Tuning a minibinder against a CHAD domain protein

The target, a CHAD domain-containing protein from Fibrisoma: MASTINSIPLLSITTLLADYDQWLAFLKTSQRTSRRYERQLTKIGKRYPYLASLSDYLRSCMRQRSQFFGRLAVLLSEKADKLRNEPTNDVLIQRLTQAHPTMQQVISQMKQAFADLTESYRTLPVPVVAADTLSLMPPISLQ

The starting binder, 65 residues long: MKKIEKLLLKLIKRLFNNGGSDNDPKVKKMQDLIIEMLDIQFDEDEDSESAKELIEEAEEELDED

The predicted pose of the binder on its target:
Amino acid sequence: MASTINSIPLLSITTLLADYDQWLAFLKTSQRTSRRYERQLTKIGKRYPYLASLSDYLRSCMRQRSQFFGRLAVLLSEKADKLRNEPTNDVLIQRLTQAHPTMQQVISQMKQAFADLTESYRTLPVPVVAADTLSLMPPISLQ
Amino acid sequence: MKKIEKLLLKLIKRLFNNGGSDNDPKVKKMQDLIIEMLDIQFDEDEDSESAKELIEEAEEELDED
């Protein structure tokens, strides 16, 4: 069984679980946000026919990312749950420690990809009604 | 492990840069590869046949098709 003095420094269980909880919160929040944008894009495409094709494209992108975020969240939840149930599992702790930099990079890329998609949604060229902004502010275009 | 990390990051970039329909079989295949490669990093000592097959499949997918 690996000890804490092997060739790779072990992360604490507290650090691992805190990071996994942060990553899961991002994934789950991004899924909820994506589903909300999908509903709004459906409405936008119906209200503004000149945006129907672009709205359909963005909606498909939102759904694809939401599907992937959900699959990744299941995987991360399984690892976090196993660690909580087996806090003395040194092999698991070592595996999660070794994978941790990779997971940080993966999550960083997911955040960037979601930000890029959100920007495409926010910059959708919908008509702007500046004089009535409080009641007619769609979630993506109030500039 | 660094090779798998590089392939993972390239697959993720490819997955999201090409947009894509949620029903596109190529999108689903890339998602499957990414999840399977992460799972190997977390759960298994290296199964050299399974890891080799995933690495080869990832390299094939990353070649422009």

The site is a helical surface of the target. The binder's first helix lies against target Gln64, Phe68, Val106 and Met110, while its second runs from Phe68 toward Leu75 and Leu96. Target Arg63, Arg71, Lys79 and Arg95 border these greasy patches with positive charge.

All structures and outcomes here are computed predictions, and real binding may differ. Every mutation is in the binder, and each candidate is built on and compared with the incumbent, the best design so far.

1. What do p.Leu9Ile, p.Asp32Tyr and p.Ile34Glu do to the starting design? They are expected to hurt badly. Binder Ile9 keeps leucine's contacts, but Tyr32 gives up the salt bridge to target Arg71, and Glu34 sets a charge against target Phe68. A carboxylate is a poor partner for that greasy ring, a plausible but unisolated cause.

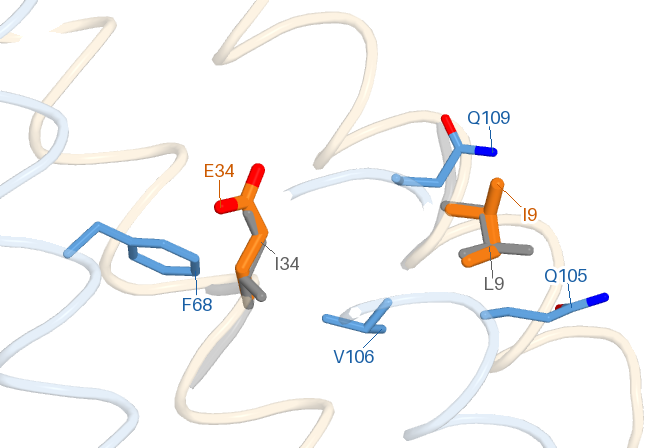
Mutations p.Leu9Ile and p.Ile34Glu near target Phe68, Gln105, Val106 and Gln109, with old side chains gray, new ones orange and target residues blue. Only one of the repeated predictions is pictured each time, with dashes for its possible hydrogen bonds; a bond that most other predictions lack is treated as absent in the text.

2. How do p.Glu5Asp and p.Asp22Leu fare? They should make little difference. Binder Asp5 adds a hydrogen bond to target Thr102. Leu22 loses the salt bridge to target Arg63 but keeps its packing and its backbone bond to Ser60, so gain and loss may cancel.

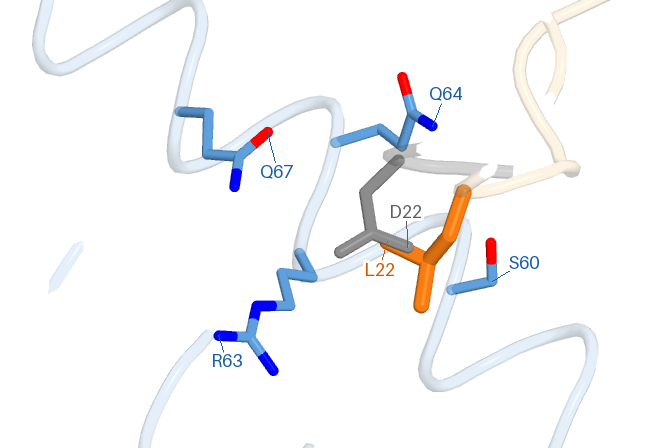
Mutation p.Asp22Leu with target Ser60, Arg63, Gln64 and Gln67.

3. What if p.Glu5Asp comes with p.Leu38Arg and p.Phe42Met? This candidate is expected to hurt severely. The binder shifts, and all three positions lose steady contact with the target. Binder Leu38 had rested on target Leu75, beside the hydrophobic patch covered by Phe42, and a long, charged arginine probably suits that spot poorly.

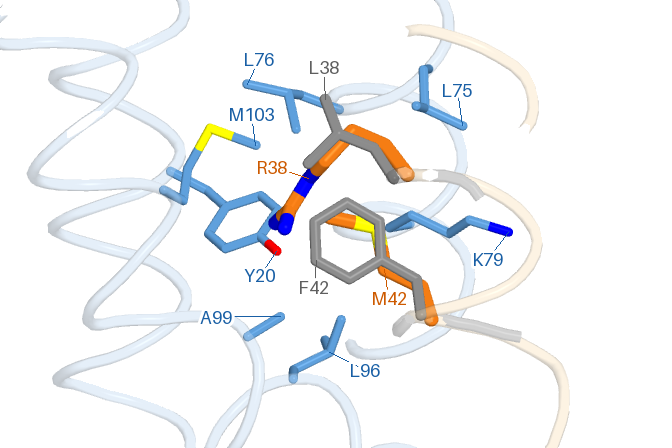
Mutations p.Phe42Met and p.Leu38Arg near target Leu75, Leu76, Leu96 and Met103.

4. And p.Lys28Asp, p.Phe42Met and p.Glu44Gly? These are expected to help, making a new incumbent. Binder Asp28 hardly reaches target Arg71, but it removes a lysine's like charge, perhaps relieving repulsion. Met42 still covers target Leu75, Leu96 and Met103, so methionine alone seems unlikely to explain the previous shift. Position 44 only grazes target Arg95, before and after.

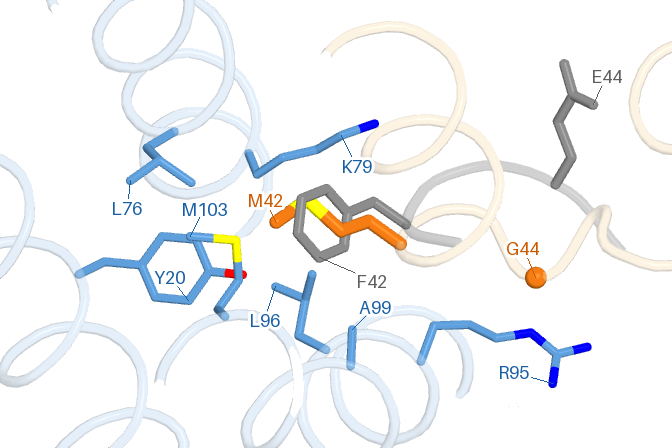
Mutations p.Phe42Met and p.Glu44Gly near target Lys79, Arg95, Leu96 and Met103.

5. What comes of p.Ile12Val with p.Gln41Leu? The pair is expected to help and becomes the incumbent. Binder Val12 keeps target Val106 and Gln109 as neighbours. Leu41 gives up glutamine's hydrogen bond to target Thr102 but still rests on it and Ala99, whose methyl groups may prefer a nonpolar partner. Binder Glu5 now bonds to Thr102, and Leu38 gains contact with target Leu75.

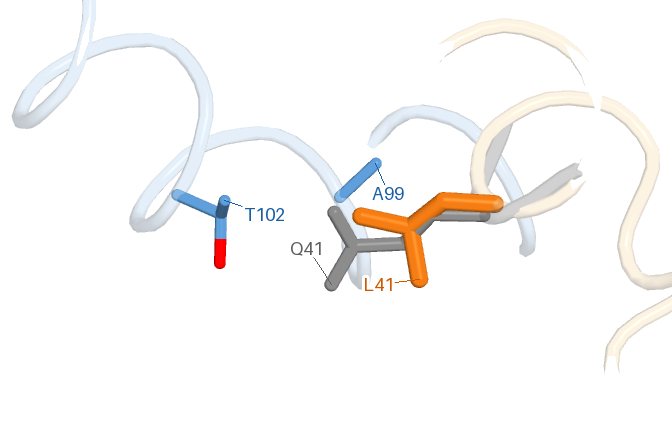
Mutation p.Gln41Leu with target Ala99 and Thr102.

6. Do p.Gly19Thr, p.Lys26Ala and p.Asp32Lys change the picture? No real change is expected. Binder Thr19 reaches target Tyr57, while position 26 stays off the interface. Lys32 replaces a salt bridge to target Arg71 with a like charge, but binder Asp28 forms its own bridge there, which may compensate.

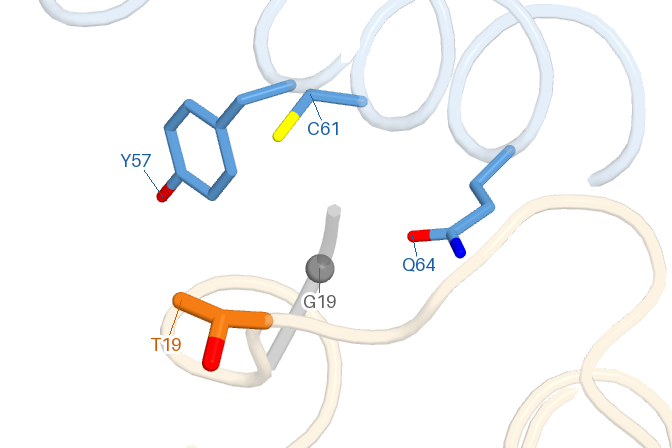
Mutation p.Gly19Thr with target Tyr57, Cys61 and Gln64.

7. How about p.Lys2Ser with p.Gly19Thr? This candidate comes out about level. Binder position 2 has no lasting target contact either way, and Thr19, like glycine, only brushes the area around target Tyr57. Binder Asp22 loses its bridge to target Arg63 at no apparent cost.

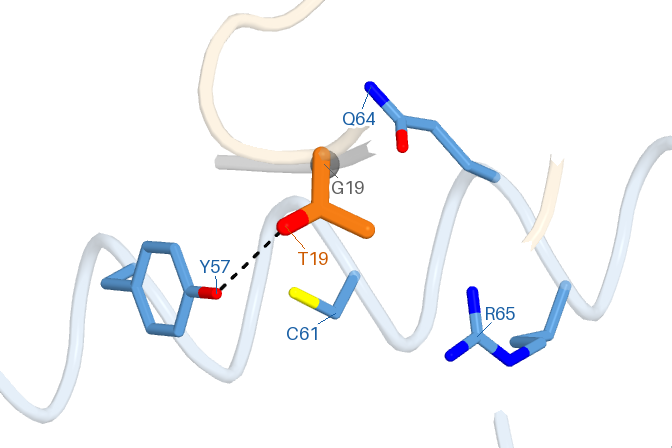
Mutation p.Gly19Thr with target Tyr57, Cys61, Gln64 and Arg65.

8. What happens when p.Lys13Arg accompanies p.Gly19Thr? The expected effect is neutral. Binder residue 13 bonds to target Gln109 through backbone, an interaction that survives swapping one basic side chain for another. Thr19 rests on target Tyr57 without evident benefit.

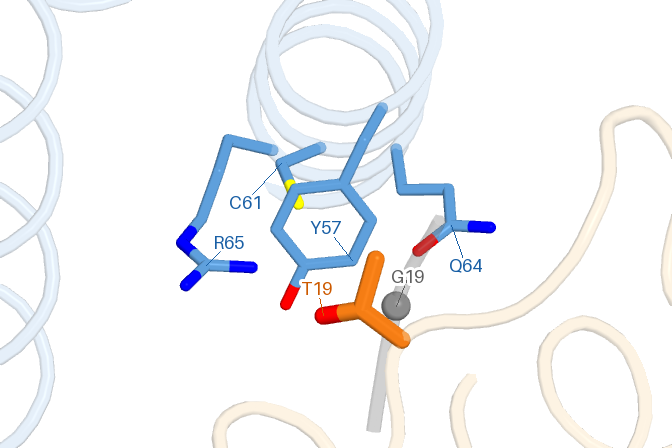
Mutation p.Gly19Thr near target Tyr57, Cys61, Gln64 and Arg65.

9. Where do p.Phe16Trp and p.Gln31Tyr lead? They are expected to hurt. Binder Trp16 abandons phenylalanine's contacts with target Phe68 and Met110 and lies toward Gln112 and Asp116. Tyr31 keeps the bond to target Gln64's backbone and still meets Phe68, but binder Leu15 loses that ring. Two enlarged side chains may crowd this area.

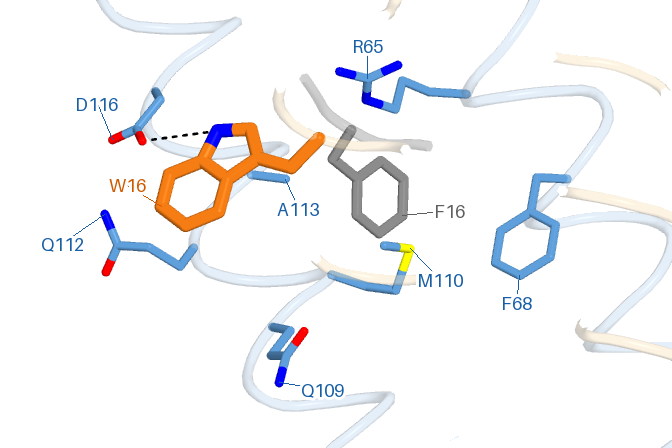
Mutation p.Phe16Trp with target Phe68, Met110, Gln112, Ala113 and Asp116.

10. What of p.Glu5Gln, p.Ser21Met and p.Asp39Glu? They should neither help nor hurt appreciably. Binder Gln5 still bonds to target Thr102, and Met21 keeps the backbone bond to target Gln64. The longer Glu39 loses the bridge to target Lys79 and approaches acidic Glu78, so the contacts do not explain the even result.

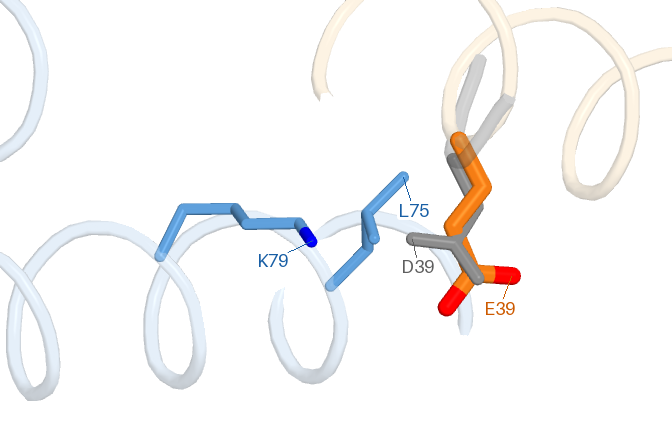
Mutation p.Asp39Glu with target Leu75 and Lys79.

11. How does the interface respond to p.Met1Phe, p.Phe16Glu and p.Asp22Glu? The set is expected to hurt. Binder Phe1 gains target Gln98, and Glu22 moves the salt bridge from target Arg63 to Arg59. Glu16 no longer packs against target Arg65, Phe68 or Met110, and losing that nonpolar cover is the likeliest cost.

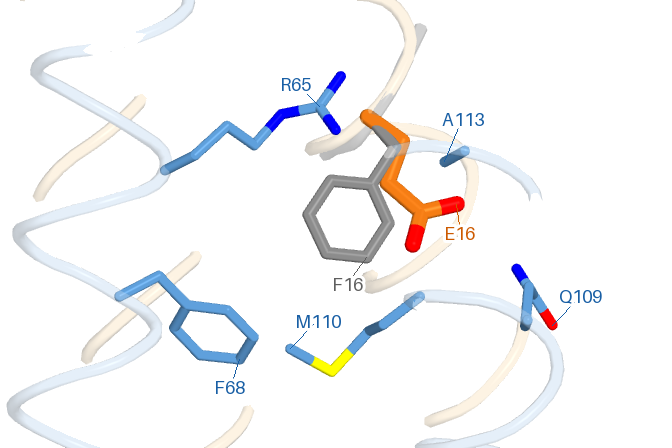
Mutation p.Phe16Glu with target Arg65, Phe68, Met110 and Ala113.

12. What follows from p.Lys2Tyr and p.Leu15Lys? Together they are expected to hurt. Binder position 2 remains clear of the target, which points to position 15. There, lysine trades leucine's contact with target Phe68 for a hydrogen bond to Gln64, probably a poor exchange for covering an aromatic ring.

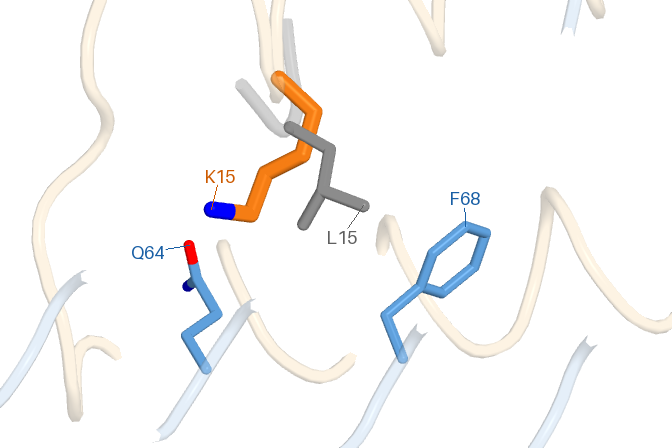
Mutation p.Leu15Lys with target Gln64 and Phe68.

13. Do p.Leu9Phe, p.Asp22Glu and p.Ile34Thr matter? Little change is expected overall. Binder Phe9 adds target Thr102 to leucine's contacts, while Glu22 lets go of the bonds to target Ser60 and Arg63. Thr34 still sits on target Phe68, suggesting that a small uncharged residue is acceptable where glutamate may not be.

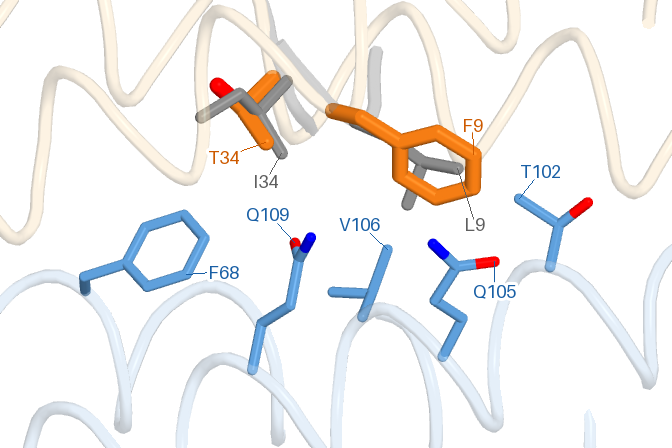
Mutations p.Leu9Phe and p.Ile34Thr with target Phe68, Thr102, Gln105 and Val106.

14. What about p.Leu9His, p.Phe16Trp and p.Asp32Ser? The candidate roughly ties with the incumbent. Binder His9 swaps contact with target Val106 for hydrogen bonds to Gln105 and Gln109. Trp16 stays on target Met110 this time and reaches Phe69, so tryptophan can apparently fit. As Ser32 drops the bridge to target Arg71, binder Asp28 again takes it up.

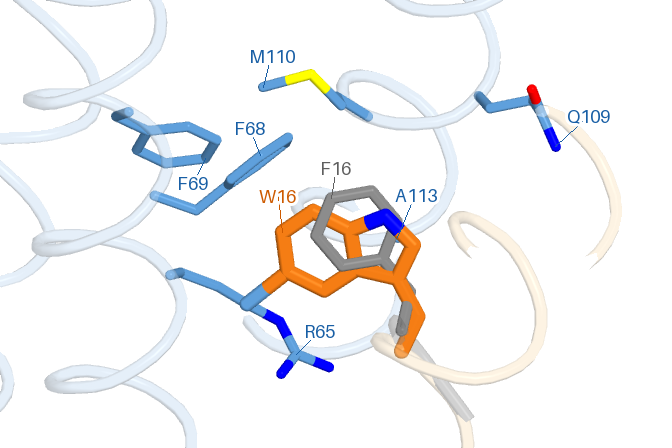
Mutation p.Phe16Trp with target Arg65, Phe69, Met110 and Ala113.

15. How do p.Glu5Arg, p.Gln31Asn and p.Asp43Gly turn out? They are expected to hurt. Binder Arg5 loses the hydrogen bond to target Thr102, and Gly43 cannot bridge to target Lys79. Asn31, a carbon shorter than glutamine, no longer bonds to target Gln64's backbone and scarcely meets Phe68. Any of these losses could matter, despite new bonds to target Arg95.

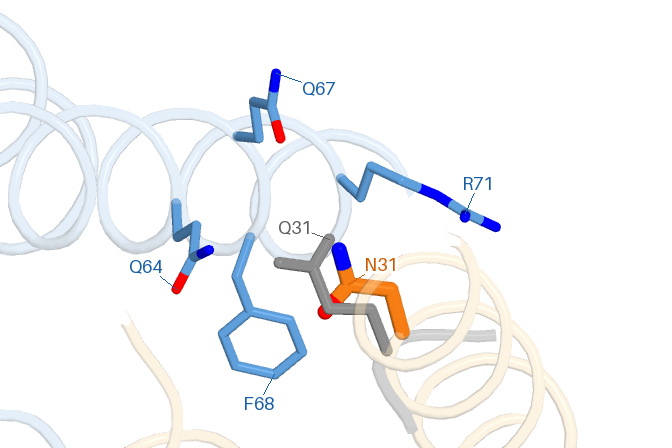
Mutation p.Gln31Asn with target Gln64, Gln67, Phe68 and Arg71.

16. What results from p.Phe16Leu, p.Ser21Arg and p.Asn23Ser? The trio is expected to help and takes over as incumbent. Binder Leu16 keeps target Arg65, Met110 and Ala113, exchanging Phe68 for Gln109. Arg21 loses the backbone bond to target Gln64, which binder Gly19 picks up, and position 23 remains out of contact. Binder Asp24 replaces Asp22 at target Arg63, and Asp28 bridges to Arg71. The gain may lie in this rearrangement as much as in the leucine.

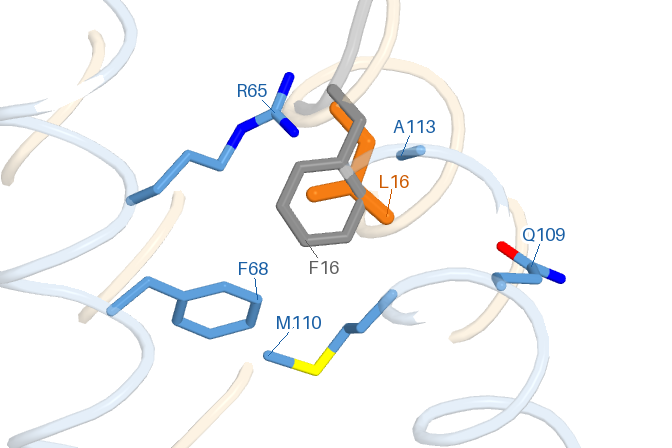
Mutation p.Phe16Leu with target Arg65, Phe68, Gln109, Met110 and Ala113.

17. On this incumbent, what do p.Lys13Arg and p.Gly19Thr do? They are expected to leave things much as they are. Binder residue 13 only skims target Gln109 in either form. Thr19 exchanges glycine's backbone bond to target Gln64 for bonds to Tyr57 and Arg65 and contact with Cys61, with no net advantage.

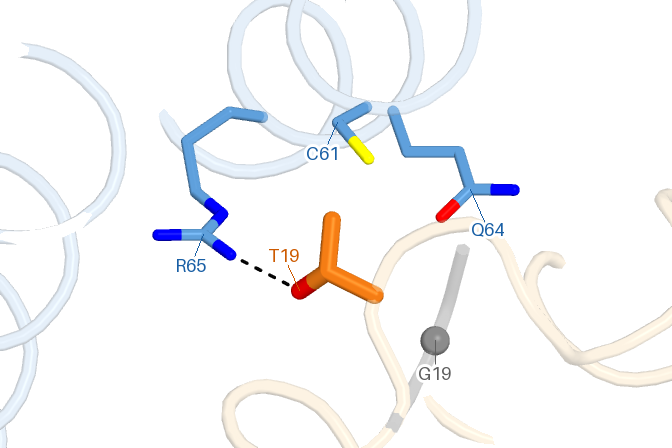
Mutation p.Gly19Thr with target Cys61, Gln64 and Arg65.

18. What is the effect of p.Gly20Trp, p.Leu41Met and p.Gly44Tyr? They are expected to hurt a great deal. Binder Met41 keeps leucine's partners, and Tyr44 makes only glancing contact with target Arg95. Trp20 gains a backbone bond to target Ser60, but binder Gly19 and Asp24 lose their links to target Gln64 and Arg63. A bulky ring may disturb the first helix's end, though the contacts only partly explain so large a drop.

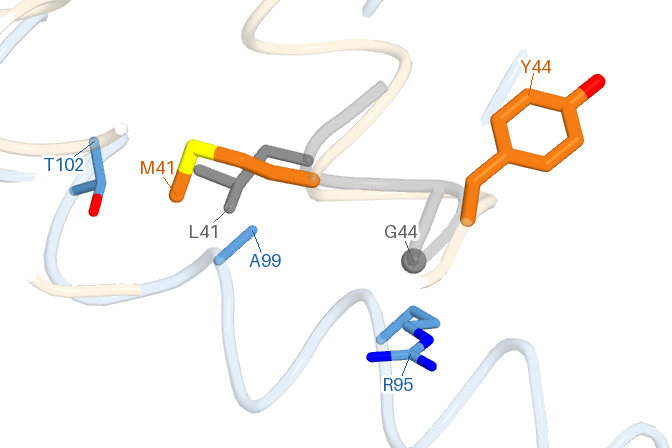
Mutations p.Leu41Met and p.Gly44Tyr with target Arg95, Ala99 and Thr102.

The best design is candidate 16, which also carries the mutations of candidates 4 and 5. It is predicted to be far better than the start, with a confidently modelled interface.

Its sequence: MKKIEKLLLKLVKRLLNNGGRDSDPKVDKMQDLIIEMLDILMDGDEDSESAKELIEEAEEELDED

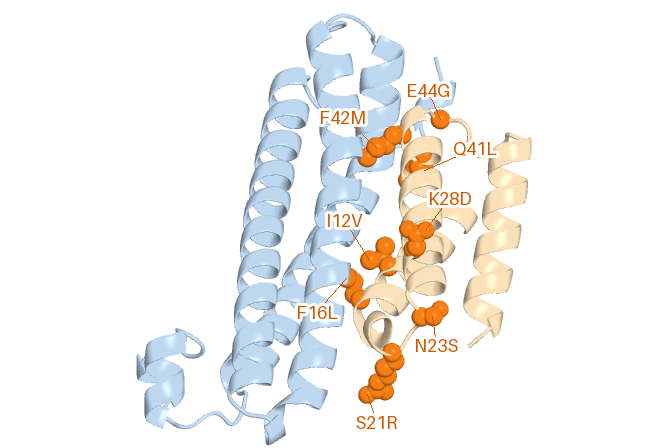
The final complex, with the target pale blue, the binder pale orange and side chains that differ from the start as orange spheres.

What does this target want? The predictions favor nonpolar cover along both binder helices: Leu15 and Ile34 on target Phe68, Val12 on Val106, Leu16 on Met110 and Ala113, and Ile35 on Leu72. Further along, binder Leu38 and Met42 cover target Leu75 and Met103, and Leu41 meets Ala99 and Thr102. Binder position 31 seems to suit glutamine, which reaches target Gln64's backbone while lying on Phe68.

Around that core, the predictions favor acidic residues facing target Arg63, Arg71 and Lys79, supplied by binder Asp24, Asp28, Asp32, Asp39 and Asp43, though individual bridges often appear dispensable. Binder positions 9, 13, 19 and 22 look tolerant. The changes to avoid, all seen only alongside other mutations, are charges at binder positions 15, 16, 34 and 38, and possibly bulky rings in place of Gly20 and Gly44.